Mutating a nanobody against a hookworm BMERB domain-containing protein

The target is a BMERB domain-containing protein from Ancylostoma ceylanicum, possibly one domain of it: MYYFLVMRPADPGSPNMSNNEQVRSNLLERVGIFRDLEEQYNEEIEAQREELARELVGATVDSPPEILDGLRVRLRLIRVLKRIRRLIMFSRFLAQALADNIDP

The starting nanobody, numbered sequentially along its chain, is: QVQLQESGGGLVQAGGSLRLSCATSTHRSRRYNIAWFRQAPGKEREFVAVLRWTGGITDYANSVKNRFTISRDNAKNTVYLQMNSLKPEDTAVYYCAATRRLFGLDRPEAYKNWGQGTQVTVSS

The two are predicted to dock like this:
């Protein structure tokens, strides 16, 4: 997320690189960063799901409100993480599509 | 899976300095949050510092803030812990650890990949 929100310009290309090559290289670097962020969110979502599964073992509709509210908060966190991952995925797809349409 | 190897530990007098190194086995180590923990005899592992891979954001335990600095050399795939103004209380085995988790980075449970540790001994 940080790289998506606070992206720096790519480093200047080598003296032998065209402007189009520099732009395409920058876009492909962003694709790599987005892919790594997506993987990071996958790992966090799975960790949260594992904790949710453990919490559900002893929970019923009659559990204390504190327990049920904790479950609701975790479910909301999982939904938010999934939404952010989807946005990262769309950003990666867009960057790739733009890179693919750059003429030499 | 990233492999981690600490080095740079040793014996130093109080007020001295040491730099610990955490070498990583893969170029992808740049995409991991890297932390240092320490463990004194009879105590649990204690958070020291973390470097987030995104933006180079750092955080420190209060006990080491302003004395220790965590940094990275991407060309060498190595994370450093510069330890200044060392105190006898800093004596411990120092471990580096890696995670992709987003939260709880000051907790050992967030980390799946650990080095073997390097001993730091600060004499008075």
């Amino acid at each position: 997320m940080y790289y998506f929100l606070v992206m720096r310009p790519a480093d200047p290309g080598s003296p032998n690189m065209s402007n189009n090559e520099q732009v395409r290289s920058n876009l492909l670097e962003r694709v790599g960063i987005f892919r790594d962020l997506e993987e990071q969110y996958n790992e966090e979502i799975e960790a949260q799901r594992e904790e949710l599964a453990r919490e559900l073992v002893g929970a019923t509709v009659d559990s204390p409100p504190e327990i049920l509210d904790g479950l609701r908060v975790r479910l909301r966190l999982i939904r938010v993480l999934k939404r952010i991952r989807r946005l990262i995925m769309f950003s990666r797809f867009l960057a790739q599509a733009l890179a693919d349409n750059i003429d030499p | 899976q990233v492999q981690l190897q600490e080095s740079g530990g040793g014996l130093v007098q109080a007020g001295g300095s040491l730099r610990l190194s955490c070498a990583t086995s893969t170029h992808r180590s740049r995409r991991y949050n890297i932390a240092w923990f320490r463990q004194a005899p009879g105590k649990e592992r204690e958070f020291v510092a973390v470097l987030r891979w995104t933006g180079g954001i750092t955080d420190y335990a209060n006990s080491v803030k302003n004395r220790f600095t965590i940094s990275r050399d991407n060309a060498k795939n190595t994370v450093y812990l510069q330890m200044n103004s060392l105190k006898p209380e800093d004596t411990a085995v120092y471990y580096c650890a890696a995670t992709r988790r987003l939260f709880g980075l000051d907790r050992p449970e967030a980390y799946k990949n650990w080095g073997q540790g390097t001993q730091v001994t600060v004499s008075s």

All structures and binding effects here are computed predictions, not measurements.

Problem. The binder's R31, in CDR1, forms a salt bridge with target D36. Its R100, in CDR3, bridges to target E39 and hydrogen-bonds to Q40 through its backbone. What does R31H/R100H do?

Solution. The modelled interface deteriorates sharply. H31 hydrogen-bonds to target D36 and H100 to E43, while binder R28 gains a bridge to D36. Mostly neutral histidine probably replaces arginine poorly beside acids, though neither mutation can be blamed individually.

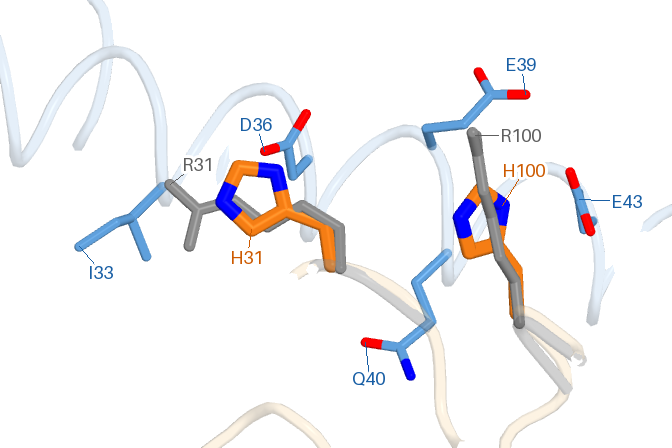
R31H/R100H near target D36, E39, Q40 and E43, with old side chains gray, new ones orange and target residues blue. These views use one predicted model apiece and draw its polar contacts as dashes; only those that persist from model to model count as bonds in the text.

Problem. Next to R100, the binder's R101 pairs with target E44 and rests against A47. How does R100M/R101Y fare?

Solution. A large deterioration follows, and the model cannot place the binder reliably. Losing both positive charges opposite an acidic helix is a plausible cause.

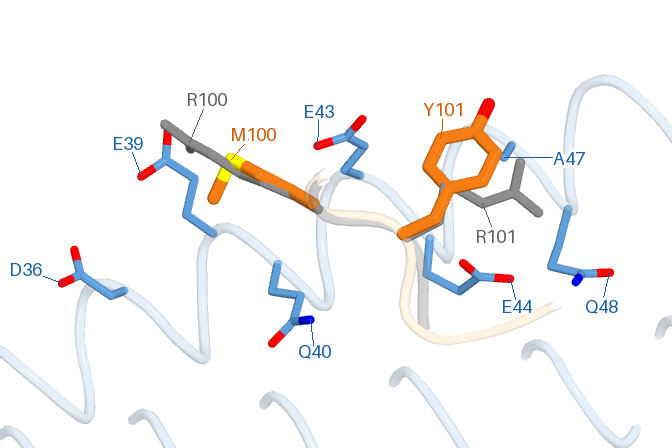
R100M/R101Y laid onto the baseline pose, near target E39, Q40 and E44.

Problem. The binder's F103, in CDR3, lies against target E44 and L81. What follows from F103D?

Solution. The modelled interface deteriorates greatly, leaving the pose uncertain. Aspartate likely sacrifices hydrophobic contact with target L81 while bringing a negative charge near E44.

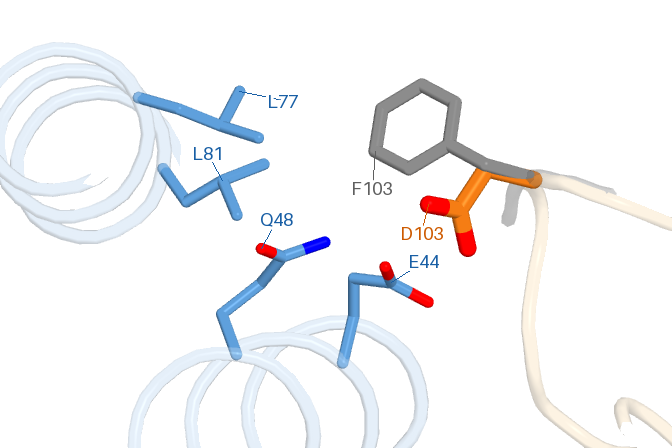
F103D laid onto the baseline pose, near target E44, L77 and L81.

Problem. The binder's I34, in CDR1, makes no consistent contact with the target. Does I34T matter?

Solution. The modelled interface improves, and I34T enters the baseline. T34 also stays off the target, but binder R30 gains a bridge to target E43. Binder R31 trades packing against target D36 for a backbone hydrogen bond to it and contact with I33. The effect seems indirect, perhaps a resettling of CDR1.

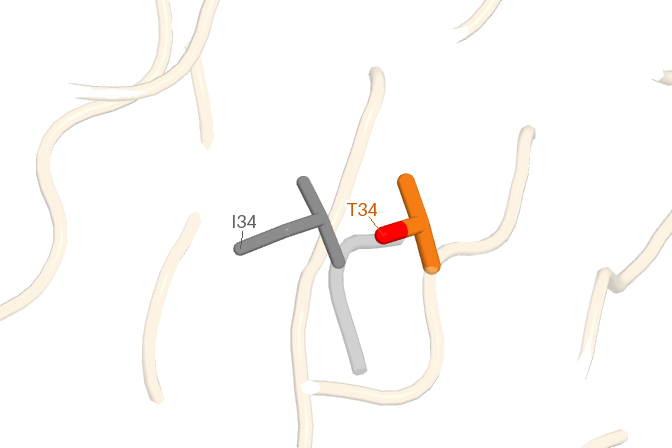
I34T, with no target residue close enough to draw.

Problem. In this baseline, binder R101 touches target E44 and forms a salt bridge with it. What does R101Y do alone?

Solution. The deterioration is severe, and no dependable pose emerges. Tyrosine offers bulk but no charge, suggesting that the bridge matters.

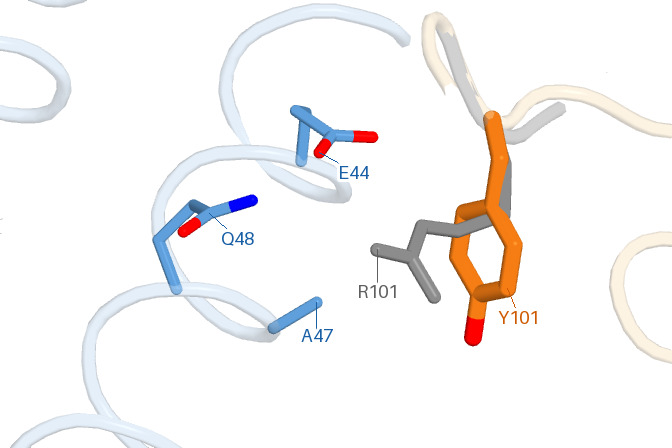
R101Y near target E44, A47 and Q48.

Problem. The neighbouring binder residue, L102, nestles against target Q40, Y41 and E44, with a backbone hydrogen bond to E44. What about R101Y/L102I?

Solution. Again the modelled interface deteriorates greatly. I102 keeps leucine's contacts, while Y101 touches target A47 instead of E44. R101Y could account for the loss, so isoleucine's own effect remains unknown.

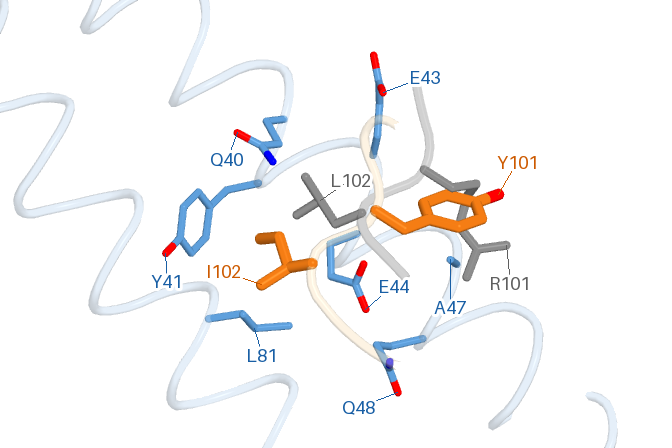
R101Y/L102I near target Q40, Y41, E44 and A47.

Problem. Binder R100 now bridges to target D36 and E43, lies along Q40 and E43, and makes hydrogen bonds involving backbone with D36 and Q40. What happens with R100A?

Solution. This step brings a large deterioration. A100 only touches target Q40, and binder R31 loses its recently gained contacts. Alanine presumably lacks both the reach and the charge to engage the acids.

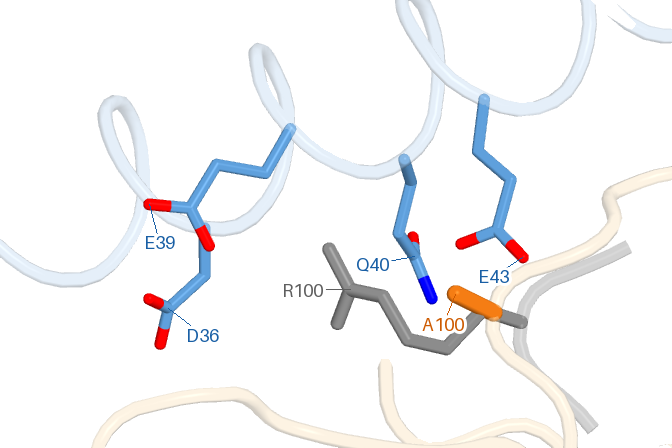
R100A near target D36, Q40 and E43.

Problem. The binder's W53, in CDR2, covers target I33, L37 and Q40 and hydrogen-bonds to Q40. How does W53I compare?

Solution. The modelled interface deteriorates markedly. I53 merely grazes target Q40. Hydrophobicity alone seems insufficient without tryptophan's broad ring and its hydrogen-bond donor.

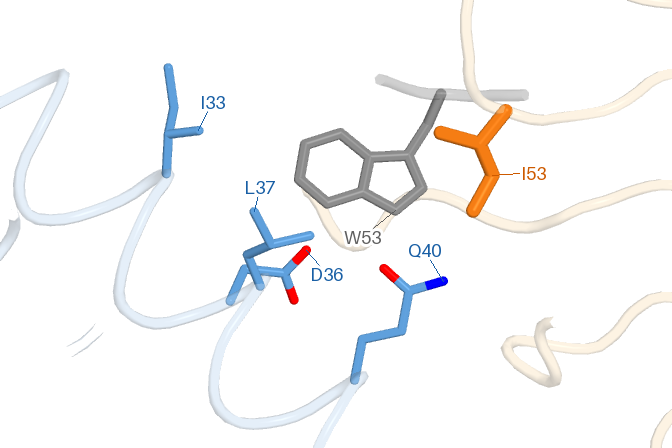
W53I near target I33, L37 and Q40.

Problem. Binder K112 initially bridged to target E43, but in this baseline neither it nor A110, both in CDR3, keeps contact with the target. What does A110K/K112E do?

Solution. The modelled interface improves, and both mutations join the baseline. Neither new residue engages the target, and the CDR1 contacts largely return to their starting arrangement. The contacts do not explain the gain, and neither mutation can take sole credit.

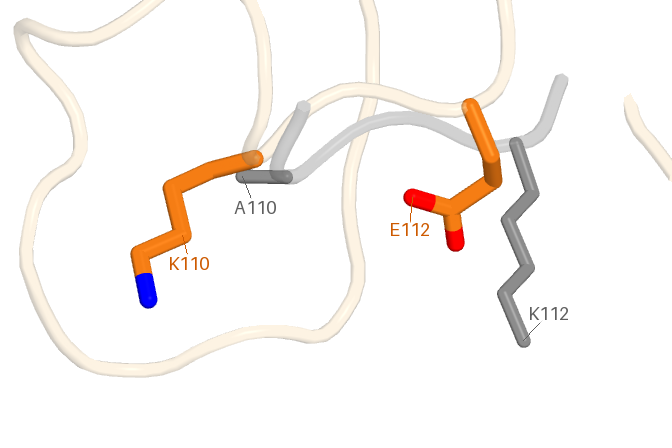
A110K/K112E, with no target residue close enough to draw.

Problem. Binder R101 retains its salt bridge with target E44. What is the effect of R101N?

Solution. The result is a steep deterioration, with the binder's placement in doubt. Small polar asparagine, like tyrosine, lacks the positive charge that this position appears to need.

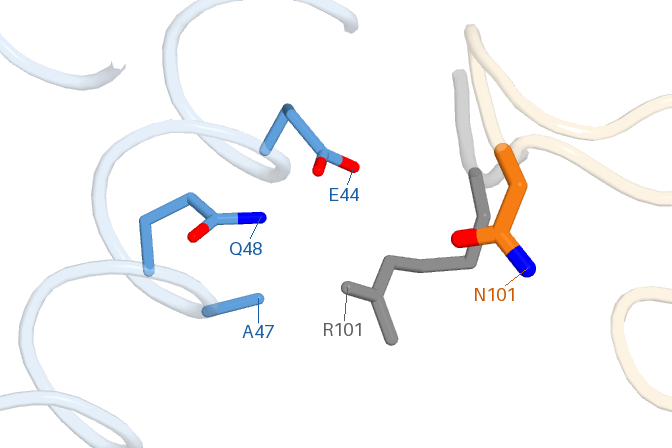
R101N near target E44, A47 and Q48.

Problem. Binder R100 bridges to target E43, lies against Q40 and keeps its hydrogen bonds with D36 and Q40. How does R100Y fare?

Solution. The modelled interface deteriorates heavily. Y100 preserves the backbone bond to target Q40 and touches E43, but the salt bridge and the D36 bond vanish. Size apparently cannot substitute for charge.

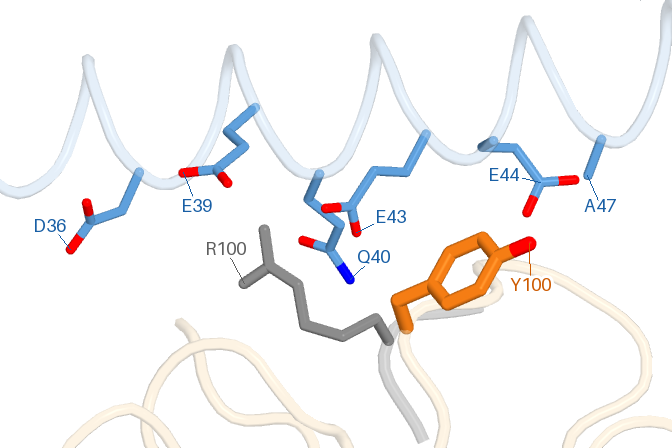
R100Y near target D36, Q40 and E43.

Problem. Binder R31 rests against target D36 and pairs with its charge. What does R31L do?

Solution. The modelled interface is essentially unchanged, and the baseline stays. L31 still touches target D36, although binder R100 loses its bond to that residue's backbone. This salt bridge looks dispensable, which points toward R100H as the main cost in the first step.

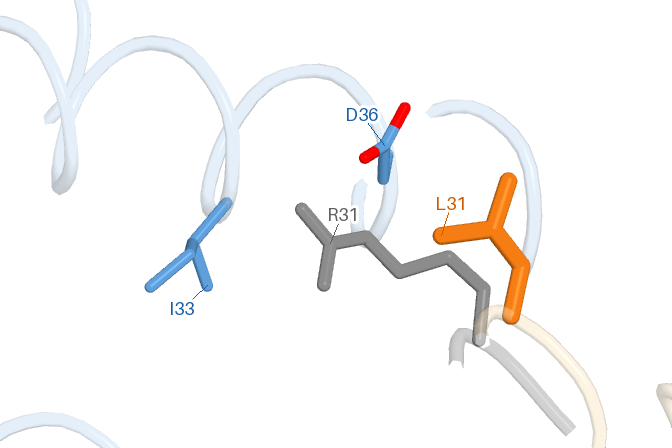
R31L near target I33 and D36.

Problem. Binder L102 still sits against target Q40, Y41 and E44. What comes of L102F?

Solution. The modelled interface deteriorates. F102 keeps those contacts and reaches target M1 and L81, while binder R30 and R100 gain salt bridges and R31 loses packing against target D36. The added contacts do not explain the decline; perhaps the ring fits less comfortably than leucine.

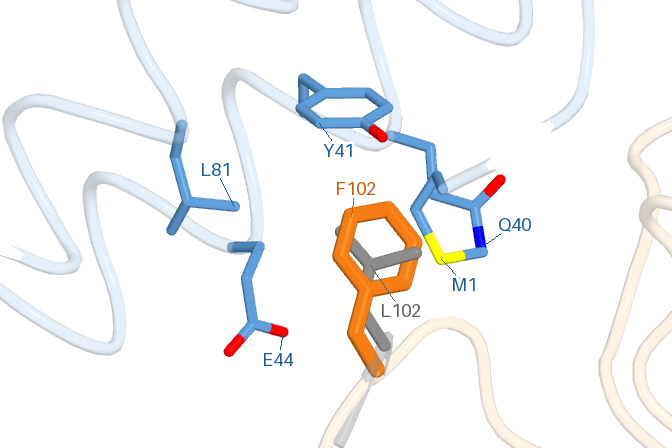
L102F near target M1, Q40, Y41, E44 and L81.

Problem. At the same site beside target Q40, Y41 and E44, what does the binder's L102Y do?

Solution. Here the deterioration is large and the pose unresolved. Tyrosine may combine an awkward ring with a hydroxyl that is costly to bury.

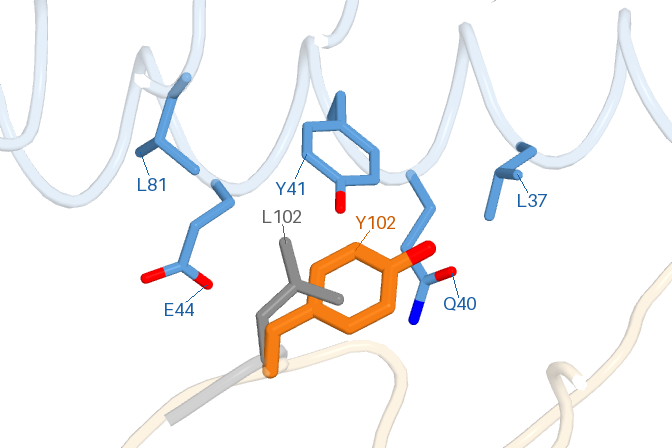
L102Y laid onto the baseline pose, near target Q40, Y41 and E44.

Problem. The binder's G55, in CDR2, has no lasting target contact. Does G55L matter?

Solution. The modelled interface holds about level, so the mutation is not kept. L55 finds no partner either. Binder R30 and R100 gain bridges to target E43 and D36, respectively, without evident benefit.

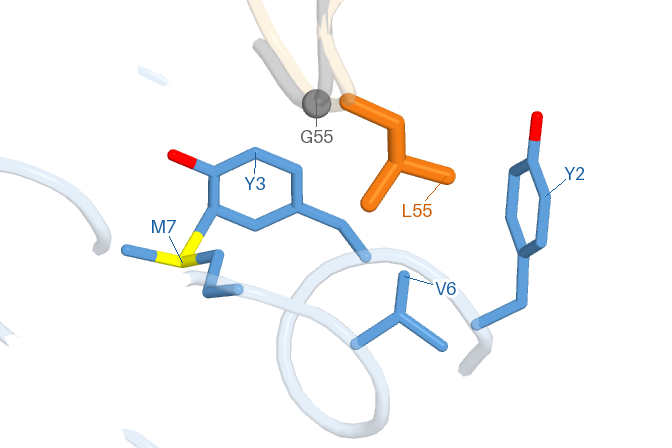
G55L near target Y2, Y3, V6 and M7.

Problem. The binder's T54, in CDR2, touches target Y3, and its R100 engages target D36, Q40 and E43. What follows from T54N/R100H?

Solution. The modelled interface deteriorates substantially. N54 meets target L37, and H100 makes only a hydrogen bond where arginine bridged to E43. The lost charge is the likely cause, leaving T54N's contribution unclear.

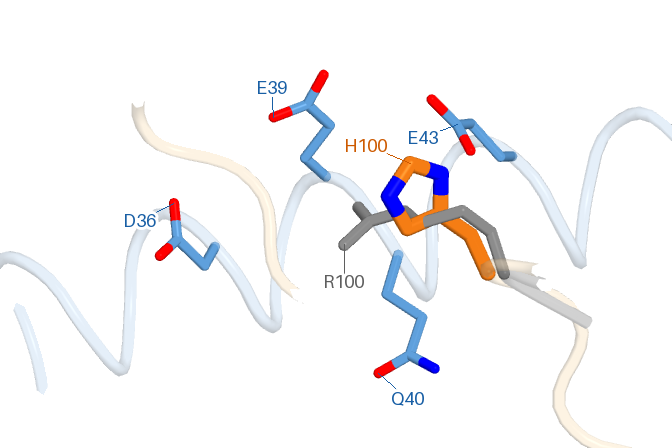
R100H near target D36, Q40 and E43.

Problem. Starting from those same contacts, with target Y3 for T54 and D36, Q40 and E43 for R100, how does T54A/R100F fare?

Solution. The deterioration is again large. The pose shifts, with A54 against target D36 and L37, and F100 against E43 and A47. Binder W53 loses its hold on target I33 and L37 and its bond to Q40, and new polar contacts do not compensate. Removing R100 may unseat the binder, though T54A could contribute.

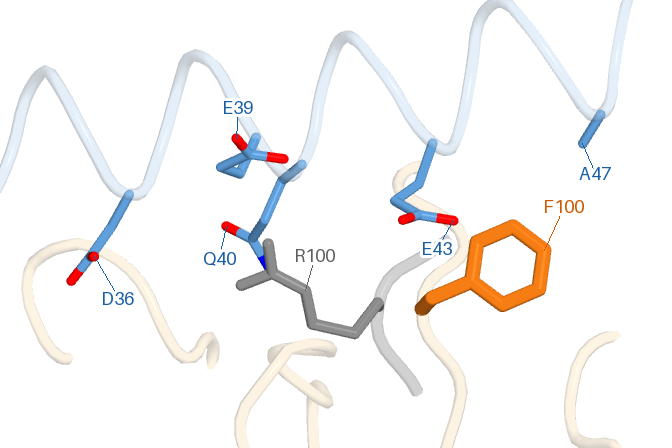
R100F near target D36, Q40, E43 and A47.

Problem. With binder T54 touching target Y3, what does T54Y do?

Solution. The modelled interface improves, and T54Y joins the baseline. Y54 lies against target I33 and L37, probably extending the hydrophobic cover that binder W53 provides.

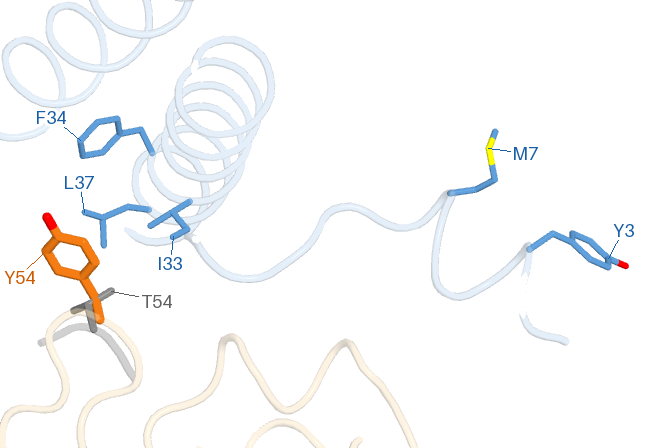
T54Y near target Y3, I33 and L37.

The best design carries I34T/T54Y/A110K/K112E. Its modelled interface is greatly improved over the start and confidently predicted: QVQLQESGGGLVQAGGSLRLSCATSTHRSRRYNTAWFRQAPGKEREFVAVLRWYGGITDYANSVKNRFTISRDNAKNTVYLQMNSLKPEDTAVYYCAATRRLFGLDRPEKYENWGQGTQVTVSS

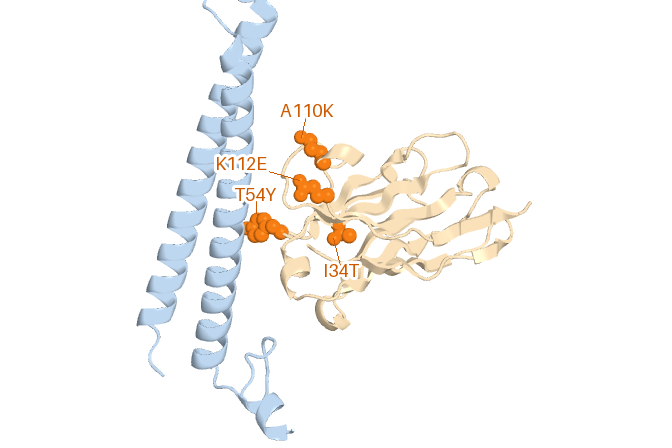
The final complex, with the target pale blue, the binder pale orange and the mutated side chains as orange spheres.

The predictions favor a binder that matches both the acidic and the hydrophobic parts of this helical surface. Arginines at binder positions 100 and 101 pair with target E43 and E44. Leucine at 102 fits against target Q40, Y41 and E44, and phenylalanine at 103 reaches L77 and L81. Broad aromatics at binder positions 53 and 54 cover target I33 and L37, with W53 also hydrogen-bonding to Q40.

Binder positions 31 and 55 tolerate leucine, and the favored mutations at 34, 110 and 112 appear to act indirectly. The predictions argue against neutral residues at 100 or 101, aromatic rings at 102, an acid at 103, and shrinking W53 to isoleucine.